The surface that the binder covered was a mostly hydrophobic stretch of helices, edged with polar and charged side chains, on an NR LBD domain-containing protein from Caenorhabditis. The binder was a 71-residue minibinder made of two helices and a short connecting loop. Every structure and every change in binding described here was computed, and none was measured.

Target sequence: MFAIPAPPVRKQLKPVISKEEYVGMKRKLRSFNNFKRHPRASRPELKVFLMAVELLYSTTDKFRQMPATQNNMDHIRGLIAKSNEFEDILIRVVLRGEKLDDVLKKNYPK

Starting binder: MKKKKKKKKKKLKELIRFFRKREKIVSRIYSKIKKQIEGMGEETKEKLDNLLEIIYRLIIDFFDSVIEFLR

Structure prediction before any mutation:
Amino acid sequence: MFAIPAPPVRKQLKPVISKEEYVGMKRKLRSFNNFKRHPRASRPELKVFLMAVELLYSTTDKFRQMPATQNNMDHIRGLIAKSNEFEDILIRVVLRGEKLDDVLKKNYPK
Amino acid sequence: MKKKKKKKKKKLKELIRFFRKREKIVSRIYSKIKKQIEGMGEETKEKLDNLLEIIYRLIIDFFDSVIEFLR
């Protein structure tokens, strides 16, 4: 029973994302929209990373409307973790001018 | 157990429609990205292809899980 009206003795499940996380994600979406205007952000090889980050941030409002089941929380945490990983790659390549091949070899050695 | 518990919220119906629409968008984006990375170097394409598959599965599995729970 996923969403049993829980007895009080059981700790309430946290919201799918906390209010602090929601505010942070909205701030990041605003920064991400500006980030996409950088000339190096339009490269096709970066679309993998842009897709994840953009989809995560653009659906944040809906995350707050979802039932806070353990399965939903696990999925969203996985998406957040992967989006943070991809955002780091984007920052290195776009803002710091690192080569994508070098960043990928460092982050994903065989 | 009868499945009446998993589906009686009107906001949840709107949420199902939202995620079904997003699945279509994600599938279209996935196809475009796969085509766009075909022209890249072999090692880079392999890594990007793997990462694309990982994030695509995370998104689709998440949407499917939410839709199934809400249905």

Each mutant was built on the best design so far and compared with it. Swaps came in groups, so no outcome could be pinned on one alone. Throughout, the swapped residues belong to the binder, and the residues they touched belong to the target.

The first mutant combined M40A, T44L and F63E. Met40, in the binder's loop, had rested on Glu45, Thr44 had hydrogen-bonded to Asp101, and Phe63 had no steady partner. Predicted affinity decreased. The model could not place this mutant reliably, but leucine cannot make threonine's hydrogen bond, which may have contributed.

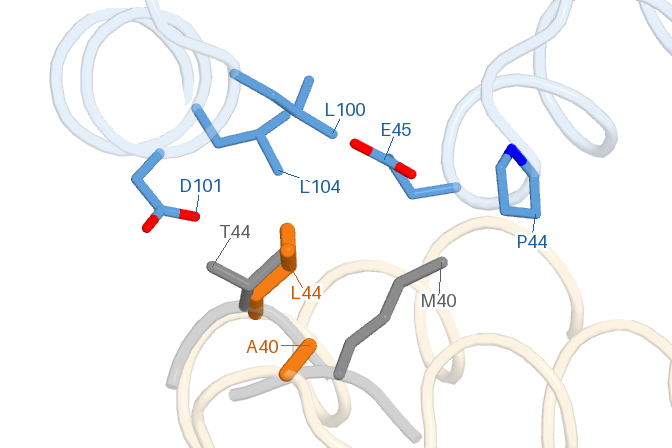
T44L and M40A near the target's Glu45 and Asp101, with old side chains in gray, new ones in orange and target residues in blue. The close-ups each come from a single predicted structure, whose polar contacts are dashed; the discussion ignores those that don't recur across predictions.

L52F, D61W and F62Y enlarged side chains on the second helix. Leu52 had lain against Val48, Asp61 had grazed His75, and Phe62 had sat among Phe63, Met66, His75 and Ile76. The mutant was predicted to bind worse. No dependable pose emerged, leaving crowding as only a possible explanation.

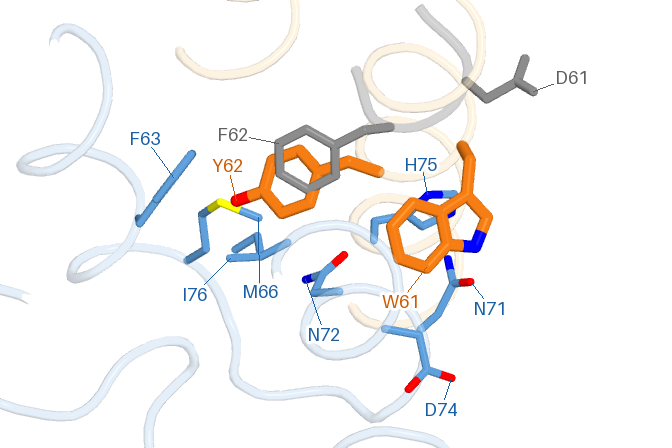
F62Y and D61W, laid onto the earlier pose, beside the target's Phe63, Met66 and His75.

Next came F18W, I33Y and F69I. Phe18 had touched Thr59 and Lys62, Ile33 had met Lys47, Val48 and Met51, and Phe69 had covered Pro67 and Thr69. By the model, this mutant was less likely to bind. Its placement was too uncertain to show why.

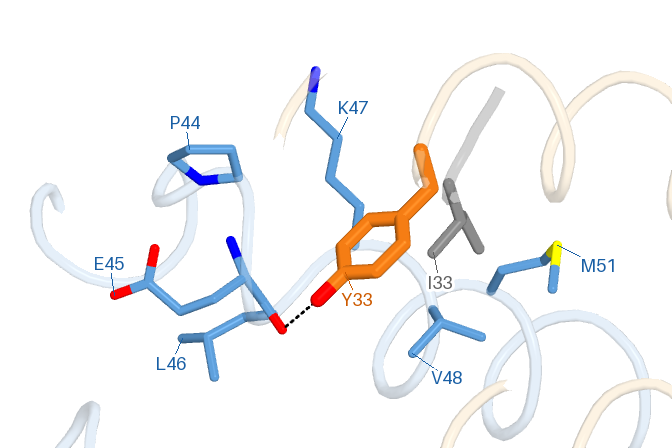
I33Y beside the target's Lys47, Val48 and Met51.

I33K changed the same isoleucine, together with M1F at the free tip of the binder and I59V at a residue that had brushed Leu55 and Leu79. Predicted binding was reduced. The pose was again unreliable, though a lysine would plausibly be unwelcome beside the target's Lys47 and its nonpolar neighbors.

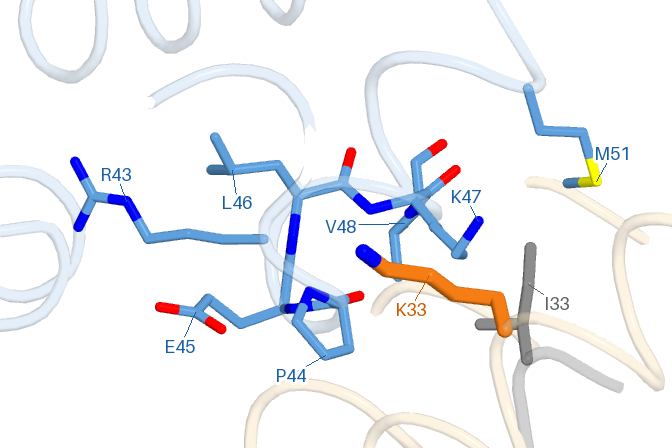
I33K, laid onto the earlier pose, near the target's Lys47, Val48 and Met51.

F18A, I29V and F69S all shortened side chains. Phe18 had leaned on Thr59 and Lys62, Ile29 on Met51, and Phe69 on Pro67 and Thr69. Predicted affinity increased greatly, and this became the best design so far. The binder shifted, with Ala18 out of contact, Val29 on Leu55, and Ser69 still against Pro67 but also hydrogen-bonded to Asn72. The binder's Arg22 gained a hydrogen bond to the backbone of the target's Ser58. Shedding bulk may have let the helices settle into a better fit.

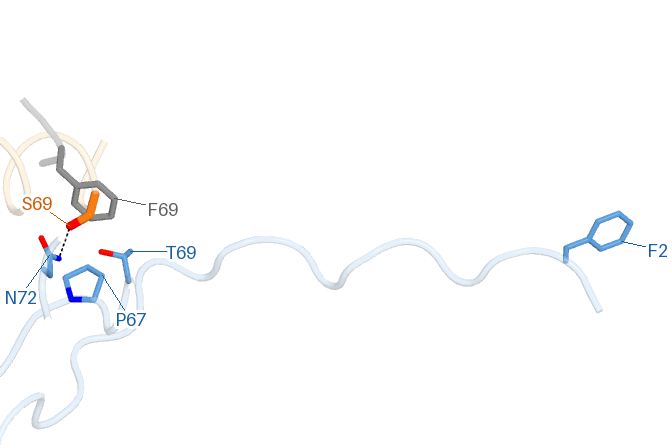
F69S with the target's Pro67, Thr69 and Asn72.

The following mutant carried R22P, Q36A and F62Y. Arg22 had bonded to Ser58 while lying near the like charge of Lys62, Gln36 had touched Met51, and Phe62 had filled a hydrophobic pocket that now included Leu79. It was predicted to bind much more weakly. The pose moved, Pro22 touched nothing, Ala36 only grazed Val48, and Tyr62 exchanged Leu79 for Asn72. Proline probably disturbed the first helix, and the pocket may have been ill suited to a hydroxyl.

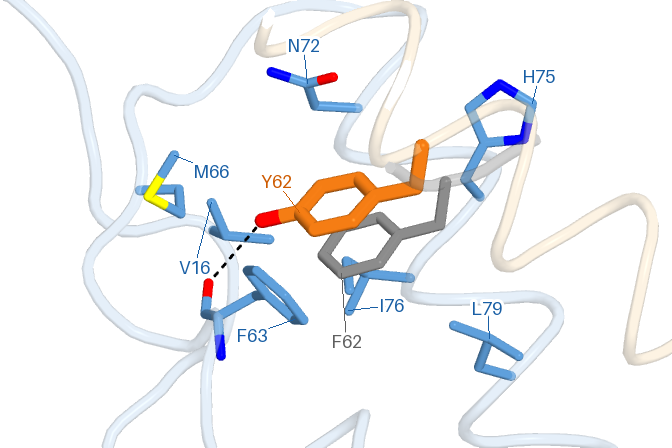
F62Y among the target's Phe63, Met66, Asn72, His75, Ile76 and Leu79.

V26I, I33L and L52F varied shape while keeping nonpolar character. Val26 had contacted Leu55, Ile33 had contacted Met51, and Leu52 had just reached Ala52. Predicted binding was sharply reduced. Ile26 stayed on Leu55, Leu33 moved to Val48, and Phe52 found no partner. The binder's Arg22, Gln36 and Ile37 also lost contacts, suggesting that the first helix was sensitive to small changes in shape.

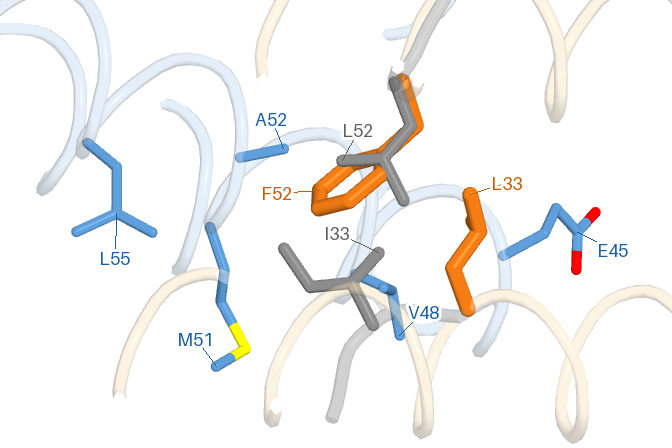
I33L and L52F near the target's Val48, Met51 and Ala52.

M1S, R22Y, G41K and I55V were tried together. Met1 and Gly41 had no partners, Arg22 had bonded to Ser58 close to Lys62, and Ile55 had lain on Ala52, Leu56 and Phe86. The mutant was predicted to bind more tightly, and all four swaps were carried forward. Tyr22 nestled against Pro5, Pro7 and Phe63 and hydrogen-bonded to the backbone of Ala6, while the binder's Leu12, Leu15 and Ile25 also met the target's N-terminal loop. Lys41 formed a salt bridge with Asp101, Val55 kept Leu56 and Phe86, and Ser1 stayed free. Aromatic rings stack well on proline, so engaging that loop probably helped, as may relief of the charge repulsion.

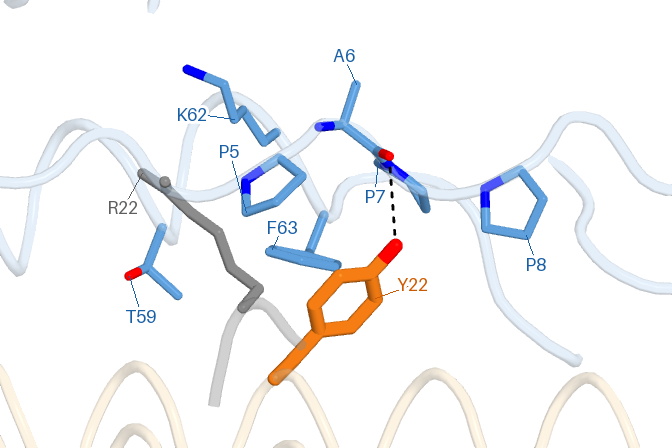
R22Y with the target's Pro5, Ala6, Pro7, Lys62 and Phe63.

Y22W then accompanied I25T, T44L and L58S. Tyr22 and Ile25 had shared Pro5, Thr44 had bonded to Asp101, and Leu58 had rested on Leu79 and Lys82. Predicted affinity decreased steeply. Trp22 turned to Ser58, Thr59 and Lys62, Thr25 lost contact, Leu44 lay on Glu45, and Ser58 of the binder scarcely reached Leu79. Release of the N-terminal loop and thinner packing along the second helix were both likely costs.

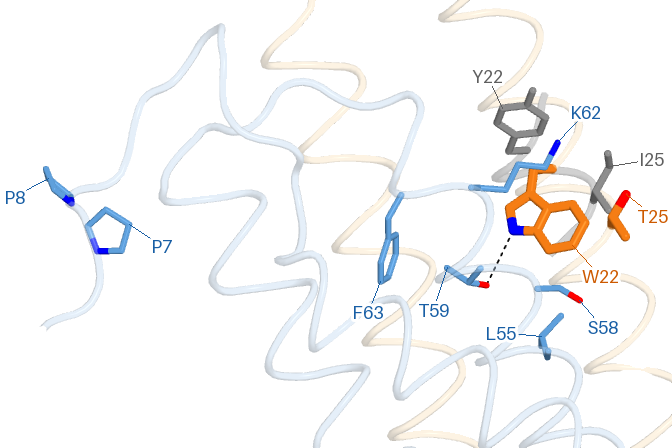
Y22W and I25T near the target's Pro7, Ser58, Thr59 and Lys62.

Y22W was also combined with L12I, K32R and E43S. Tyr22 had held the proline-rich loop, Leu12 had touched Gln12, Lys32 had been free, and Glu43 had paired with Lys105. This mutant was predicted to bind worse. Here Trp22 stayed on the loop, from Pro5 to Pro8, and Arg32 brushed Met1 and Phe2, but Ile12 and Ser43 had no partners. Tryptophan could evidently fit, and the contacts did not single out a cause.

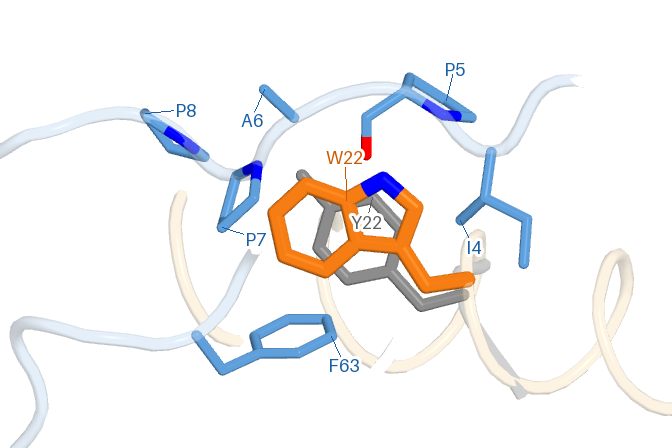
Y22W against the target's Pro5, Ala6, Pro7, Pro8 and Phe63.

Another mutant joined M40A, E46D, F63E and V66L. Met40 had covered Glu45 and Val48, Glu46 had touched nothing, Phe63 had packed against Thr59 and the target's own Phe63, and Val66 had met Met66, with a backbone hydrogen bond to Asn72. The model made it far less likely to bind. In a shifted pose, Ala40 kept only Glu45, Leu66 kept only Met66, and both new acidic residues were out of contact. A carboxylate was probably a poor substitute for a ring at this nonpolar patch.

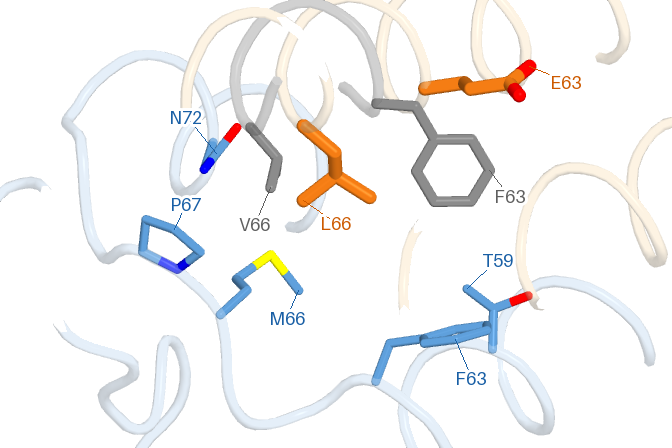
V66L and F63E beside the target's Thr59, Phe63, Met66 and Asn72.

E43M, T44S and S65M altered polar contacts at both ends of the second helix. Glu43 had paired with Lys105, Thr44 had bonded to Asp101, and Ser65 had bonded to Asn72 while touching His75. Predicted binding was heavily reduced. The binder took up a different pose, with Met43 on Lys62 and neither Ser44 nor Met65 engaged. Hydrogen bonds demand precise geometry, so the old ones may have held the helix in register.

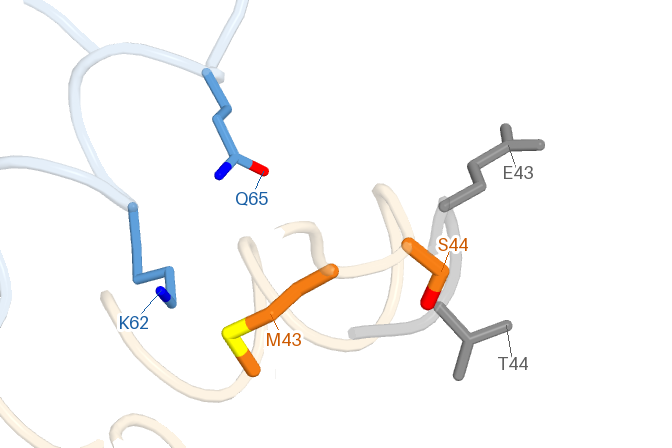
E43M and T44S, with the old binder laid onto the new pose, near the target's Lys62 and Gln65.

E43S, E46D and K47L clustered at the start of that helix. Glu43 had formed its salt bridge with Lys105, Glu46 had been free, and Lys47 had lain along Leu104 and Lys105, bonding to the backbone of Tyr108. Predicted binding was improved, making this the best design so far. Leu47 packed against Asp101, Leu104 and Lys105, and the binder's Asn50 took over the bond to Tyr108. Ser43 only skimmed Asp101, and Asp46 stayed free. Leucine probably covered this patch without bringing a like charge to Lys105, and the salt bridge appeared dispensable.

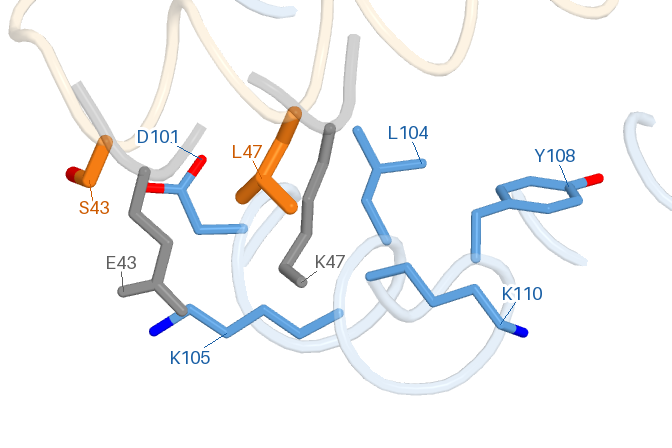
K47L and E43S with the target's Asp101, Leu104, Lys105 and Tyr108.

A18P, I25V, D61E and L70M lay at the margins of the interface. Ala18 had no partner, Ile25 had brushed Ile4 and Pro5, Asp61 had brushed His75, and Leu70 had rested on Pro67. The mutant was predicted to bind far worse. Pro18 and Val25 touched nothing, Glu61 still grazed His75, and Met70 drifted toward Gln65. The binder's Leu12, Leu15 and Phe19 all lost contacts, as might be expected if proline distorted their helix.

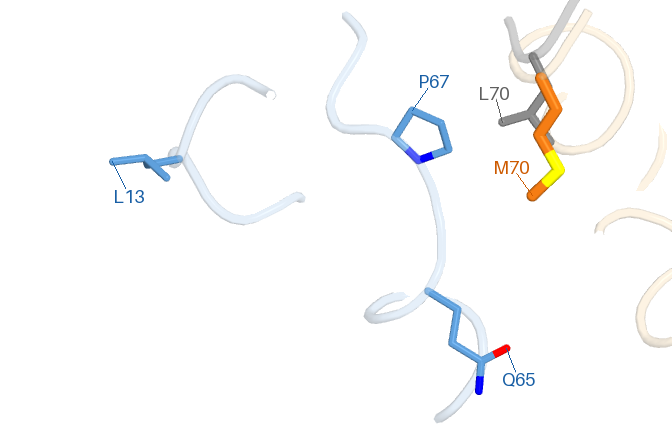
L70M near the target's Leu13, Gln65 and Pro67.

In the mutant with L12M, E14Q, I37V and L48Q, Leu12 had touched Gln12, Glu14 had paired with Arg10, Ile37 had met Val48, and Leu48 had covered Val48 and Phe49. Predicted affinity decreased markedly. The pose shifted, and none of the new side chains held a contact. Glutamine likely suited neither role, lacking the charge to pair with arginine and being too polar for the patch at Phe49.

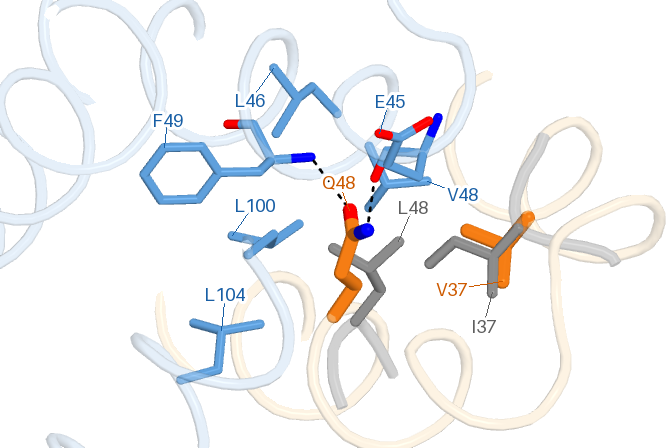
L48Q and I37V beside the target's Val48 and Phe49.

V29K, T44L and I54D followed. Val29 had lain between Phe2 and Leu55, Thr44 had bonded to Asp101, and Ile54 had rested on Tyr108. This mutant was much less likely to bind, by the model. It had no trustworthy pose, but placing charges against nonpolar partners while removing a hydrogen bond offered a plausible explanation.

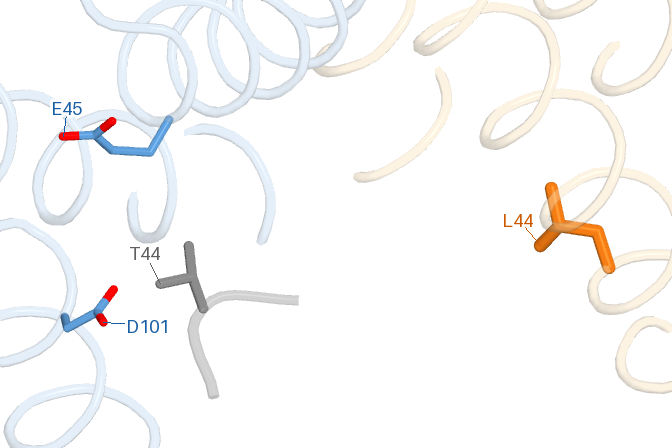
T44L, laid onto the earlier pose, with the target's Glu45 and Asp101.

I25Y, L51I and S65V were combined next. Ile25 had skimmed Ile4 and Pro5, Leu51 had sat among Phe49, Phe86 and Tyr108, and Ser65 had engaged Asn72 and His75. Predicted binding was reduced. Ile51 kept the aromatic cluster and added Leu104, but Tyr25 found no partner and Val65 retained only His75. The missing hydrogen bond and a looser hold on the N-terminal loop probably outweighed the added packing.

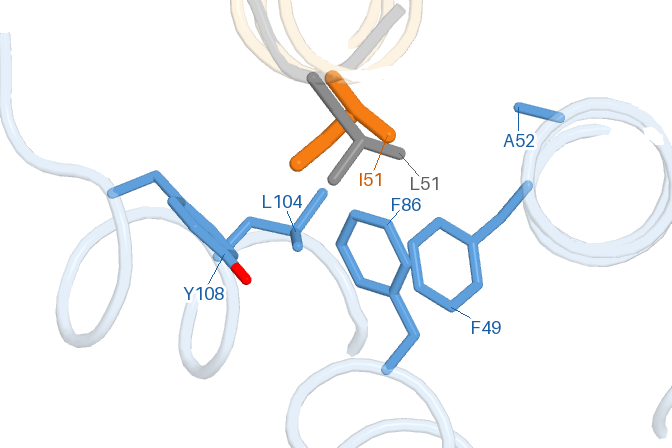
L51I among the target's Phe49, Phe86, Leu104 and Tyr108.

E14D, Y22F, V55Y and F62S spanned both helices. Glu14 had paired with Arg10, Tyr22 had packed and hydrogen-bonded along the proline-rich loop, Val55 had touched Leu56 and Phe86, and Phe62 had filled its pocket. The mutant was predicted to bind far more weakly. The binder moved, Asp14 lost the salt bridge, Phe22 left for Thr59 and Lys62, and Ser62 hardly reached His75 and Ile76. Tyr55 packed widely and hydrogen-bonded to Ser83 and the backbone of Ala52, but this apparently could not offset the emptied pocket and released loop.

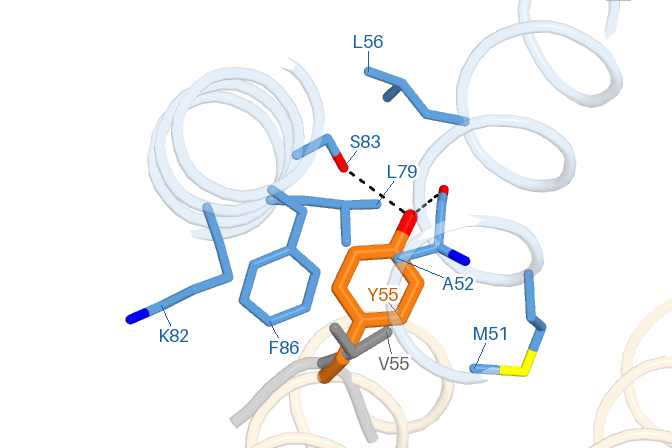
V55Y with the target's Ala52, Leu79, Lys82, Ser83 and Phe86.

Y22G came with I25L and L52I. Tyr22 had engaged the loop from Ile4 to Pro7 as well as Phe63, while Ile25 had grazed Ile4 and Pro5, and Leu52 had grazed Ala52. Predicted affinity decreased. Gly22 made only a faint contact with Phe63, Leu25 packed on Ile4, and Ile52 brushed Val48 and Ala52. Losing the ring was the likeliest cost, perhaps compounded by glycine's poor helix propensity.

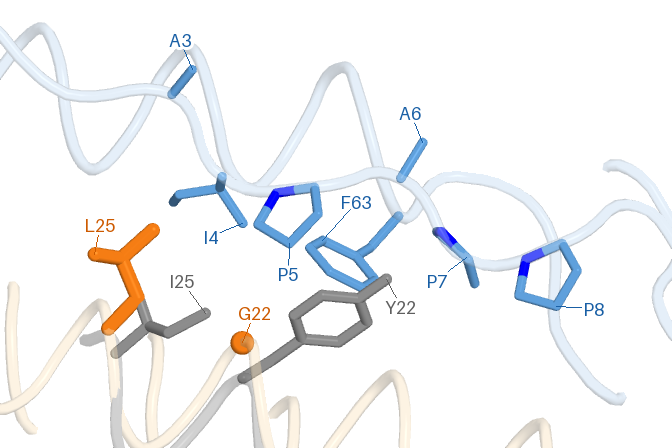
Y22G and I25L beside the target's Ile4, Pro5, Pro7 and Phe63.

The best design overall thus carried M1S, F18A, R22Y, I29V, G41K, E43S, E46D, K47L, I55V and F69S. It was predicted to bind far better than the starting binder, and its interface was modelled with confidence.

Final binder: SKKKKKKKKKKLKELIRAFRKYEKIVSRVYSKIKKQIEGMKESTKDLLDNLLEIVYRLIIDFFDSVIESLR

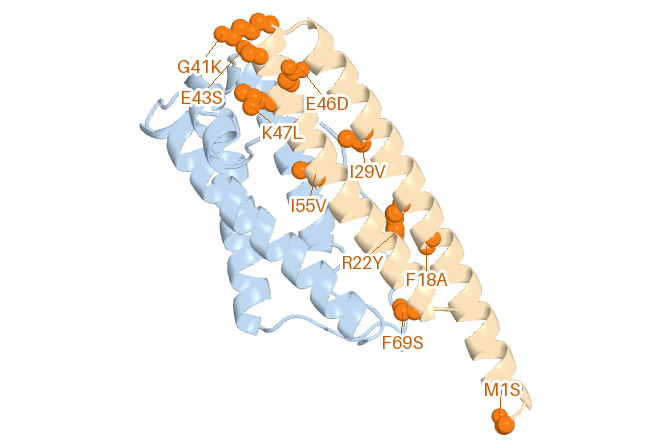
The final complex, with the target in pale blue, the binder in pale orange and side chains that differ from the start as orange spheres.

For this target, the predictions favored a long nonpolar face on the binder's second helix. Leucines at binder positions 47, 48 and 51 and isoleucine at 54 covered the target's Val48, Phe49, Phe86, Leu104 and Tyr108, while phenylalanines at 62 and 63 served the region around its Phe63, Met66 and Ile76. Small polar side chains flanked this face, with binder Thr44 bonding to the target's Asp101, and binder Ser65 and Ser69 to its Asn72.

On the first helix, the predictions favored a small residue at 18, compact aliphatic side chains at 26, 29, 33 and 37, and tyrosine at 22 to hold the target's proline-rich loop, supported by binder Glu14 pairing with the target's Arg10. With the caution that no swap was tested alone, they disfavored proline within this helix, charged or polar residues on the nonpolar patches, added bulk at 33 or 52, and replacement of the binder's Thr44, Phe62 or Ser65.